A binder for the bacterial ethanolamine utilization protein EutN had to meet two chemical demands at once. The site, formed mostly from strands and loops, mixed nonpolar side chains with exposed backbone groups, and covering the former risked depriving the latter of their hydrogen bonds to water. All structures and binding outcomes described here were computed, and none was measured experimentally.

Target sequence: MILAKVLGPVVATAKHPSFIGRTIYVVQPVDSQKKPTGKSFLALDNVQARKEDLVLVLREGNGCRQILKDDLAPVNALITGIVDQVD

Starting minibinder, 92 residues: SNVANSFAMNLIAIAAFWHFGQMESMLGTLENIKKILERNAEAKEQLEVAEEIKRFIERARKGEIEFEKDGLEMIEITARVGRKYYGIEFSL

Computed backbone of the complex, before any changes:
Amino acid sequence: MILAKVLGPVVATAKHPSFIGRTIYVVQPVDSQKKPTGKSFLALDNVQARKEDLVLVLREGNGCRQILKDDLAPVNALITGIVDQVD
Amino acid sequence: SNVANSFAMNLIAIAAFWHFGQMESMLGTLENIKKILERNAEAKEQLEVAEEIKRFIERARKGEIEFEKDGLEMIEITARVGRKYYGIEFSL
């Protein structure tokens, strides 16, 4: 699992079954001092996270791609928790 | 179709990364769109847009683009191809 900051939700609209009823966020991976540690990515919300939340993200290597049967799927992560405080 | 779904997801992704100023993530996602076009081209236009994406990425990596303006233009170009060849209705 990695630590990330929620930048905000996907706002563009296209009708797509995988996204119906789900919030997808742009997240920025960070260290414990909230400094960026890599490039941003898309993650599915499972915990009702909000913009600017610090979250724990499960970034599955091929998990989402295998489920979607798509090696080019742009969503490959799940928000699994909200972090209340980091030292 | 699976191709149309893949294109739509990546199109939504580049729009999101552009909106939040995430250039490197947008460029990586444009590589996915280029691959979809190259793998599934039925017309020259699809290959021409794939080449245009390649040139945009090259210019961006050299610092030769204005991200807000030129990124939006790339989104519009990819949305047009998505609509024409994959039936995708997309709006920002």

Each step introduced substitutions into the parent, the best binder design up to that point.

## Step 1: Positions 2, 20 and 25

The first variant combined p.Asn2Leu, p.Phe20Glu and p.Ser25Leu. In the binder's first helix, Asn2 had no stable partner and Phe20 lay against target Leu7, Gly8, Pro9 and Val26. Ser25, in the second helix, hydrogen-bonded to target Ser40. The calculation strongly disfavored the variant and could not place it reliably. Burial of a charge or loss of the serine's hydrogen bonds may have been responsible.

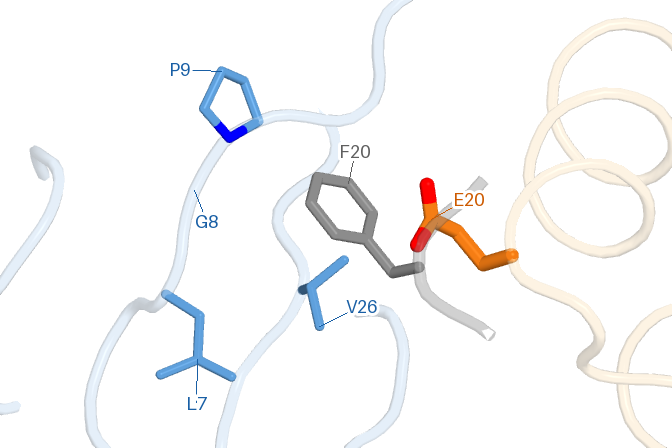
The p.Phe20Glu substitution, with the old side chain in gray, the new one in orange, and target Leu7, Gly8, Pro9 and Val26 in blue. Only one of the repeated predictions is pictured each time, with dashes for its possible hydrogen bonds; the description keeps to bonds found in a majority of the models.

## Step 2: Positions 16 and 19

The first-helix substitutions p.Ala16Gly and p.His19Gln replaced an alanine resting on target Val10 and a histidine grazing target Val11. The pair was predicted to boost binding and was carried forward. Gln19 lay against target Val11 and hydrogen-bonded to its backbone, while Gly16 skimmed target Val10 and Val26. Binder Ala13 gained contact with target Leu42, and binder Met9 lost target His16 and Ala73. The new bond, a resettled helix, or both could have helped.

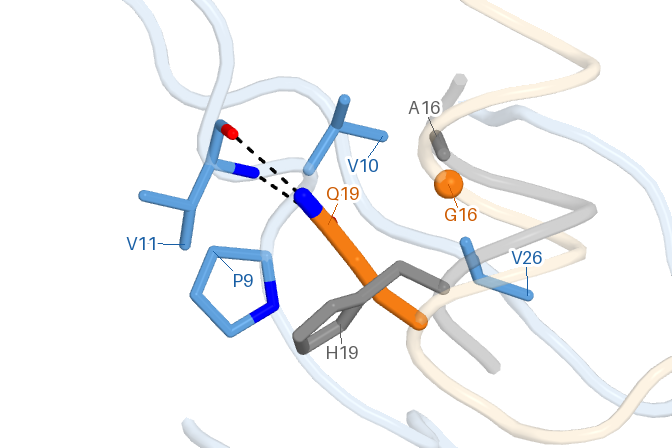
p.Ala16Gly and p.His19Gln beside target Pro9, Val10, Val11 and Val26.

## Step 3: Positions 19 and 91

Next, p.Gln19Glu altered the new partner of target Val11, and p.Ser91Asn altered a loop residue bonded backbone to backbone with target Thr13. The combination was disfavored by the calculation. Asn91 kept that bond, but Glu19 lost its own, plausibly because a carboxylate cannot donate a hydrogen bond as an amide can.

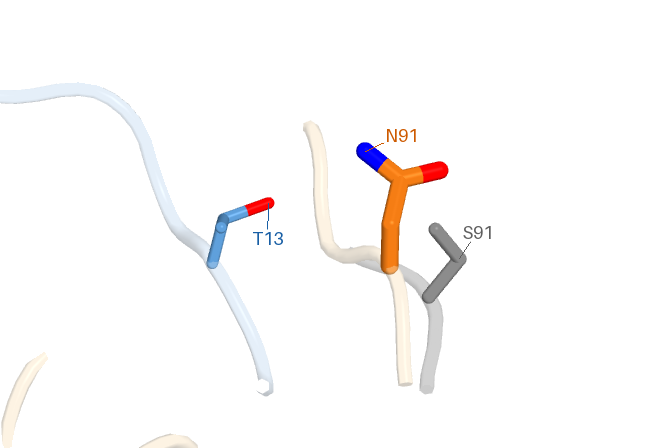
p.Ser91Asn beside target Thr13.

## Step 4: Positions 13, 19 and 20

This step joined p.Ala13Met, p.Gln19Trp and p.Phe20Val, at residues that respectively met target Leu42, Val11 and the patch around Pro9. It was predicted to diminish binding greatly. No dependable bound arrangement emerged, so contacts could not identify the cause.

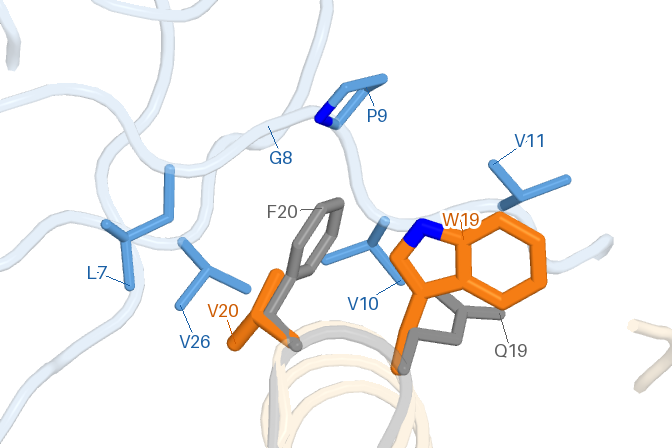
p.Phe20Val and p.Gln19Trp laid onto the parent's pose, with target Leu7, Pro9, Val11 and Val26.

## Step 5: Position 20

Alone, p.Phe20His exchanged the ring covering target Leu7, Gly8, Pro9 and Val26 for a smaller, polar one. The calculation favored this variant, which became the parent. His20 gave up target Leu7, retained the other contacts and hydrogen-bonded to the backbone of target Pro9. Imidazole apparently suited this strand by offering both a flat face and a polar nitrogen.

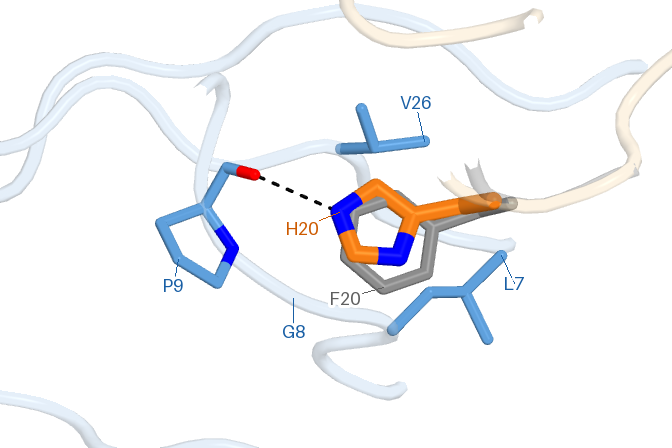
p.Phe20His with target Leu7, Gly8, Pro9 and Val26.

## Step 6: Position 20

With p.His20Gln, a flexible amide replaced the ring on target Gly8, Pro9 and Val26. The substitution was predicted to diminish binding. Gln20 preserved the hydrogen bond but no longer packed against target Pro9, suggesting that the ring's shape mattered too.

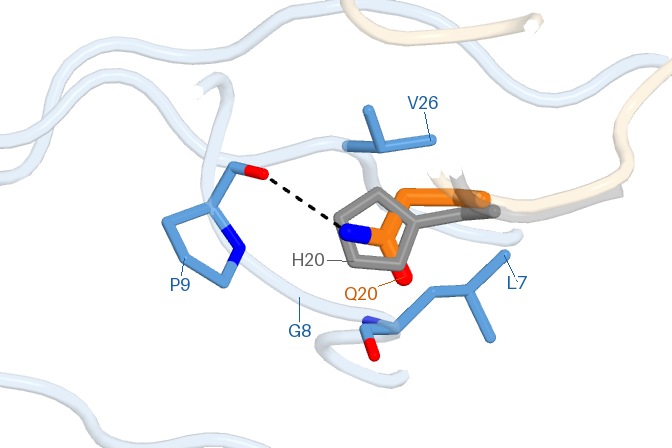
p.His20Gln with target Leu7, Gly8, Pro9 and Val26.

## Step 7: Position 89

In the binder's terminal loop, p.Glu89Met removed a glutamate that lay along target Lys15 and formed a salt bridge with it. The calculation disfavored the change. Met89 only brushed target Ala14, and the lost charge pairing probably outweighed a hydrogen bond gained between binder Ser91 and target Thr13.

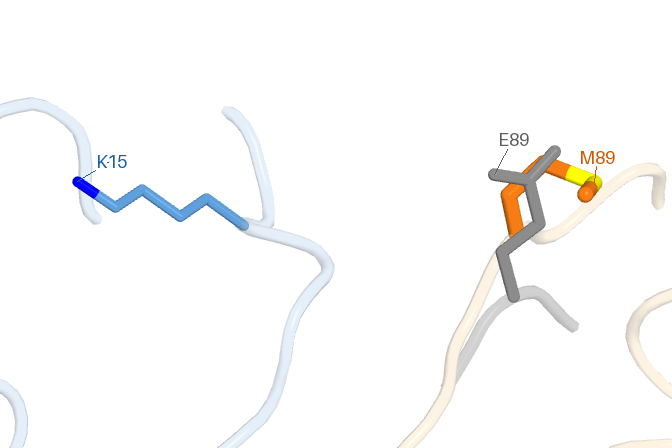
p.Glu89Met beside target Lys15.

## Step 8: Position 19

The substitution p.Gln19Arg replaced the amide bonded to the backbone of target Val11 with a longer, cationic side chain. It was heavily disfavored by the calculation. Arg19 still touched that valine but made no hydrogen bond, perhaps because its donor groups reached too far.

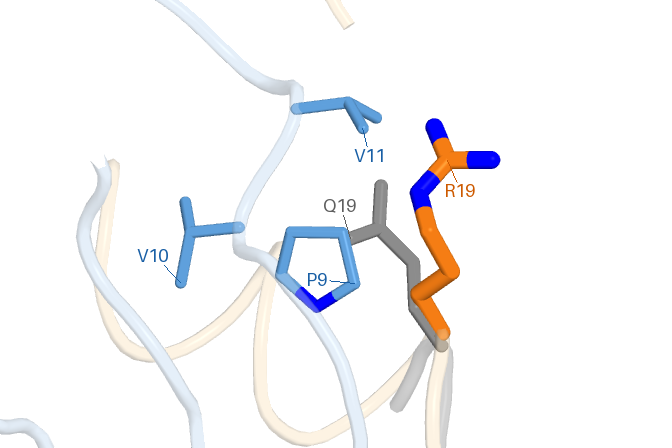
p.Gln19Arg with target Pro9, Val10 and Val11.

## Step 9: Positions 8, 12 and 43

Here p.Ala8Tyr, p.Ile12Leu and p.Ala43Ser were made together. Neither alanine had a persistent target contact, whereas Ile12 sat on target Val10 and Ala14. The set was predicted to boost binding and was retained. Tyr8 settled against target Ala14 and Phe19, Leu12 lightly touched the neighboring nonpolar surface, and Ser43 remained unengaged. Binder Phe17 lost contact with target Leu42. The added aromatic packing was a plausible contributor, although no variant isolated it.

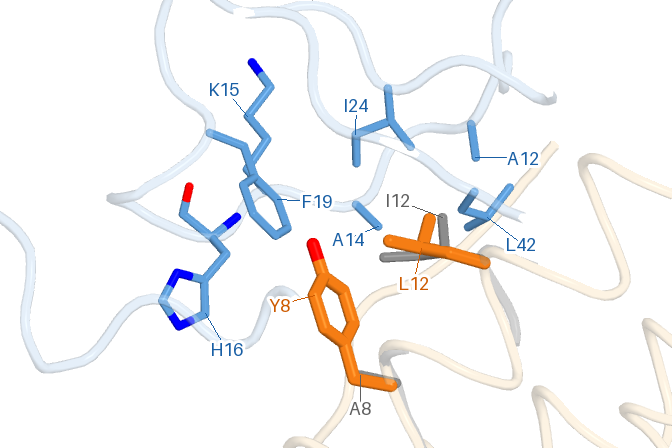
p.Ile12Leu and p.Ala8Tyr with target Ala12, Ala14, Phe19, Ile24 and Leu42.

## Step 10: Positions 17, 22 and 89

The next variant carried p.Phe17Val, p.Gln22Met and p.Glu89Gly. Binder Phe17 had covered target Val26, Ser40 and Phe41, Gln22 had touched target Leu7 and hydrogen-bonded to Ser40, and Glu89 by now only grazed target Thr13. The calculation strongly disfavored the set. Val17 reached only target Ser40, Met22 lacked the hydrogen bond, Gly89 had no lasting contact, and binder His20 stopped packing against target Pro9. Several of these losses may have contributed.

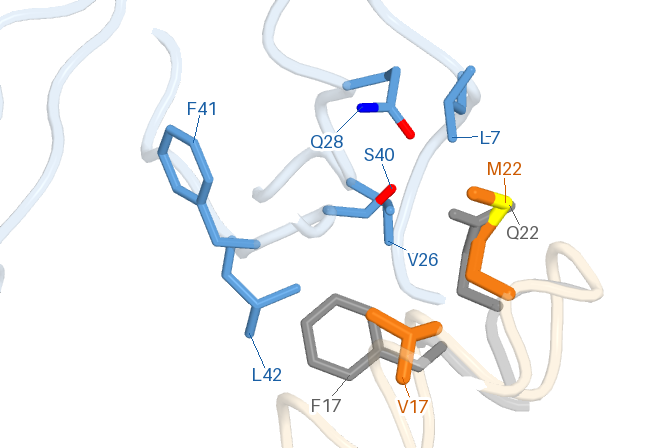
p.Gln22Met and p.Phe17Val with target Leu7, Val26, Ser40 and Phe41.

## Step 11: Position 13

With p.Ala13Tyr, an aromatic side chain replaced the methyl group facing target Leu42. This was predicted to diminish binding sharply. Tyr13 met the same leucine and gained no other partner. The contacts did not explain the result, though crowding was possible.

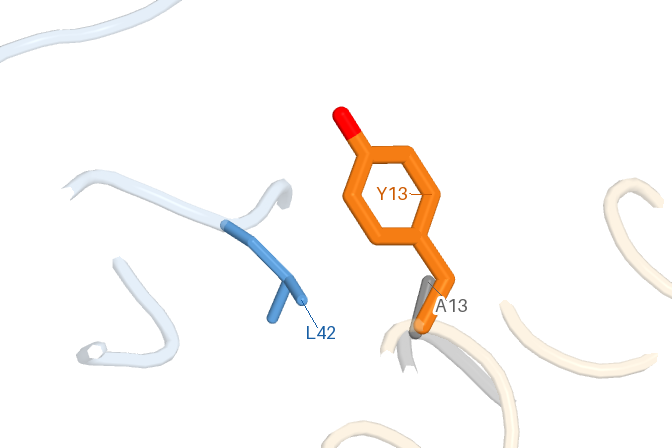
p.Ala13Tyr beside target Leu42.

## Step 12: Positions 90 and 92

At the binder's end, p.Phe90Tyr and p.Leu92Tyr replaced a ring resting on target Ala12 and a leucine skimming target Val11 and Ala12. The pair was disfavored by the calculation. Both tyrosines kept their predecessors' contacts, leaving the reason unclear.

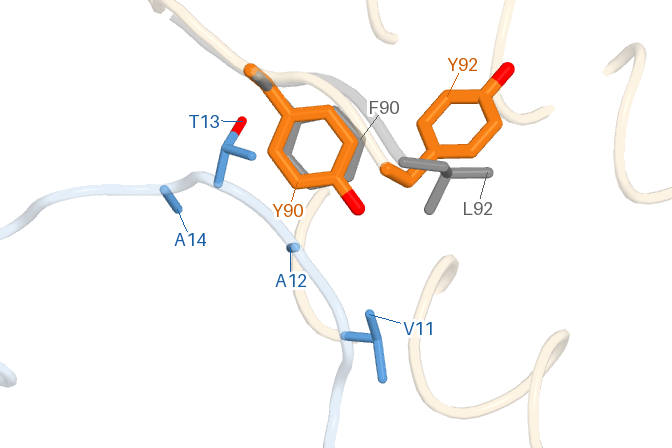
p.Phe90Tyr and p.Leu92Tyr with target Val11, Ala12, Thr13 and Ala14.

## Step 13: Position 12

The substitution p.Leu12Phe enlarged a residue in loose contact with target Val10, Ala12, Phe19, Ile24 and Leu42. It was predicted to diminish binding. Yet Phe12 sat more firmly on target Val10, Ala12 and Ile24, and binder Tyr8 gained a hydrogen bond to the backbone of target Ala14. These gains offered no explanation for the outcome.

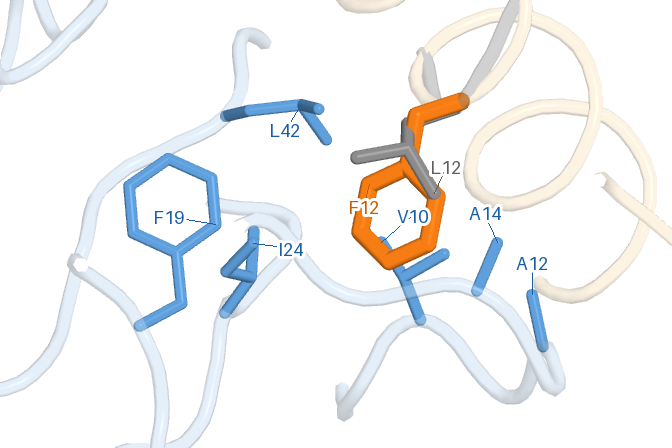
p.Leu12Phe among target Val10, Ala12, Phe19, Ile24 and Leu42.

## Step 14: Position 9

With p.Met9Ile, a branched side chain replaced the methionine lying against target Phe19 and Pro74. Predicted binding was essentially unchanged, and the parent kept methionine. Ile9 met the same partners, so either nonpolar shape appeared adequate.

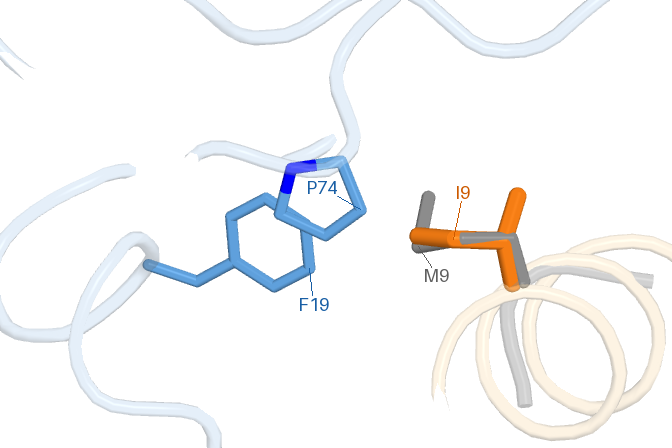
p.Met9Ile with target Phe19 and Pro74.

## Step 15: Positions 12, 89 and 90

This step combined p.Leu12Val, p.Glu89Ala and p.Phe90Ile, altering the loosely seated leucine, the glutamate near target Thr13 and the ring on target Ala12. The calculation disfavored the variant. Val12 contacted only target Val10, Ala89 brushed target Ala14, and Ile90 stayed on target Ala12. Valine's shorter reach may have mattered, but its effect could not be separated from the others.

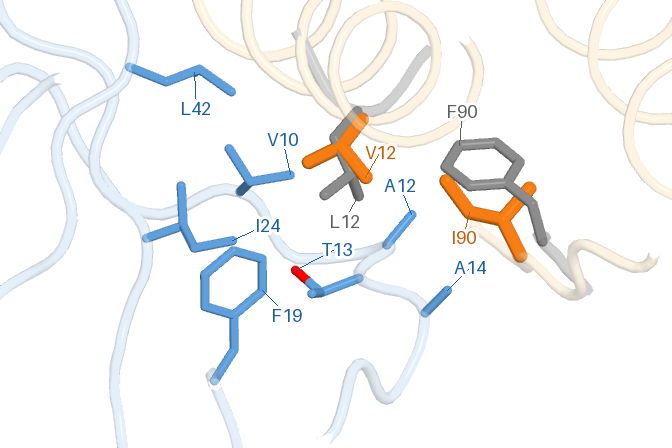
p.Leu12Val and p.Phe90Ile with target Val10, Ala12, Thr13, Phe19 and Ile24.

## Step 16: Position 12

Through p.Leu12Gln, an amide entered the space bordered by target Val10, Ala12, Phe19, Ile24 and Leu42. The change was predicted to diminish binding. Gln12 made similar light contacts without a hydrogen bond, so it probably shed water without compensation.

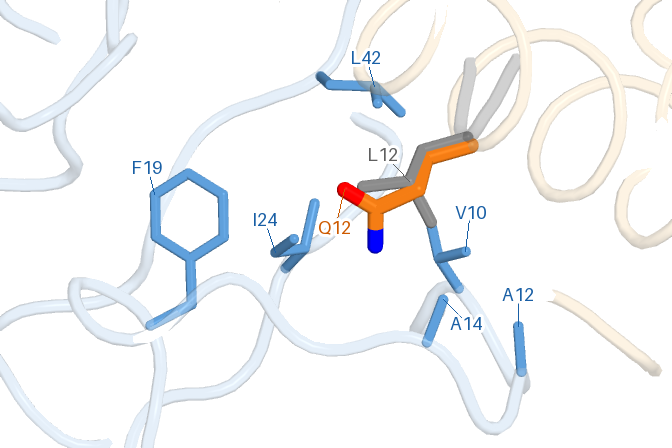
p.Leu12Gln among target Val10, Ala14, Phe19, Ile24 and Leu42.

## Step 17: Positions 16 and 17

The substitutions p.Gly16Leu and p.Phe17Glu replaced the glycine near target Val10 and Val26 and the ring on target Val26, Ser40 and Phe41. The calculation strongly disfavored the pair and yielded no reliable complex. Added bulk, a charge on nonpolar surface, or both might have displaced the helix.

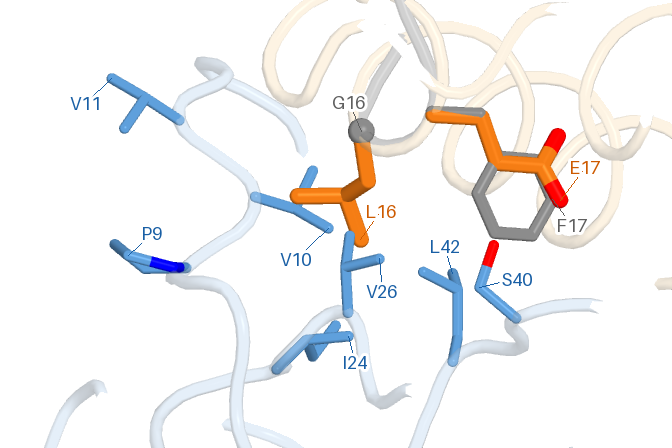
p.Phe17Glu and p.Gly16Leu laid onto the parent's pose, with target Val10, Val26, Ser40 and Leu42.

## The resulting design

The best design arose in step 9 and carried p.Ala8Tyr, p.Ile12Leu, p.Ala16Gly, p.His19Gln, p.Phe20His and p.Ala43Ser. The calculation strongly favored it over the starting design and modelled its interface with confidence.

Final sequence: SNVANSFYMNLLAIAGFWQHGQMESMLGTLENIKKILERNAESKEQLEVAEEIKRFIERARKGEIEFEKDGLEMIEITARVGRKYYGIEFSL

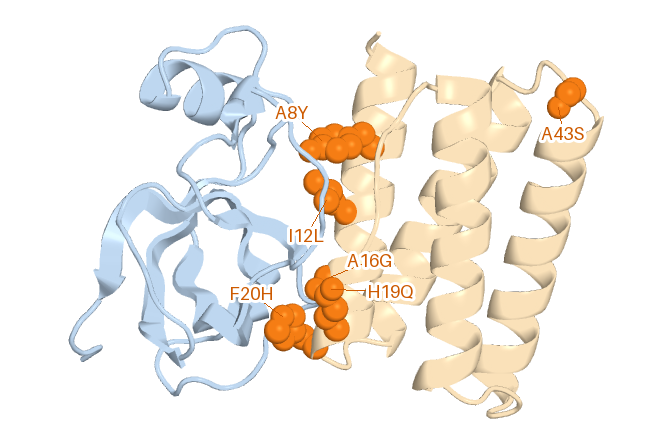
The final complex, with the target in pale blue, the binder in pale orange and side chains differing from the start as orange spheres.

Overall, the predictions favored a first helix that combined nonpolar packing with hydrogen bonds to the target's backbone. Binder position 19 did best with glutamine, bonded to target Val11, and position 20 with histidine, which both covered and bonded to target Pro9. Binder Tyr8 and Phe17 supplied aromatic packing near target Phe19 and Val26, respectively, although neither was tested alone. Position 9 accepted methionine or isoleucine, position 12 favored leucine over phenylalanine or glutamine, and small residues occupied positions 13 and 16. Beyond that helix, binder Gln22 and Ser25 hydrogen-bonded to target Ser40, while binder Phe90 and Ser91 engaged target Ala12 and Thr13.

The predictions argued directly against tyrosine at binder position 13, arginine at 19, glutamine at 20 and methionine in place of Glu89. With less certainty, because the evidence came from combined substitutions, they also argued against bulk at position 16 and acidic residues at 17, 19 and 20.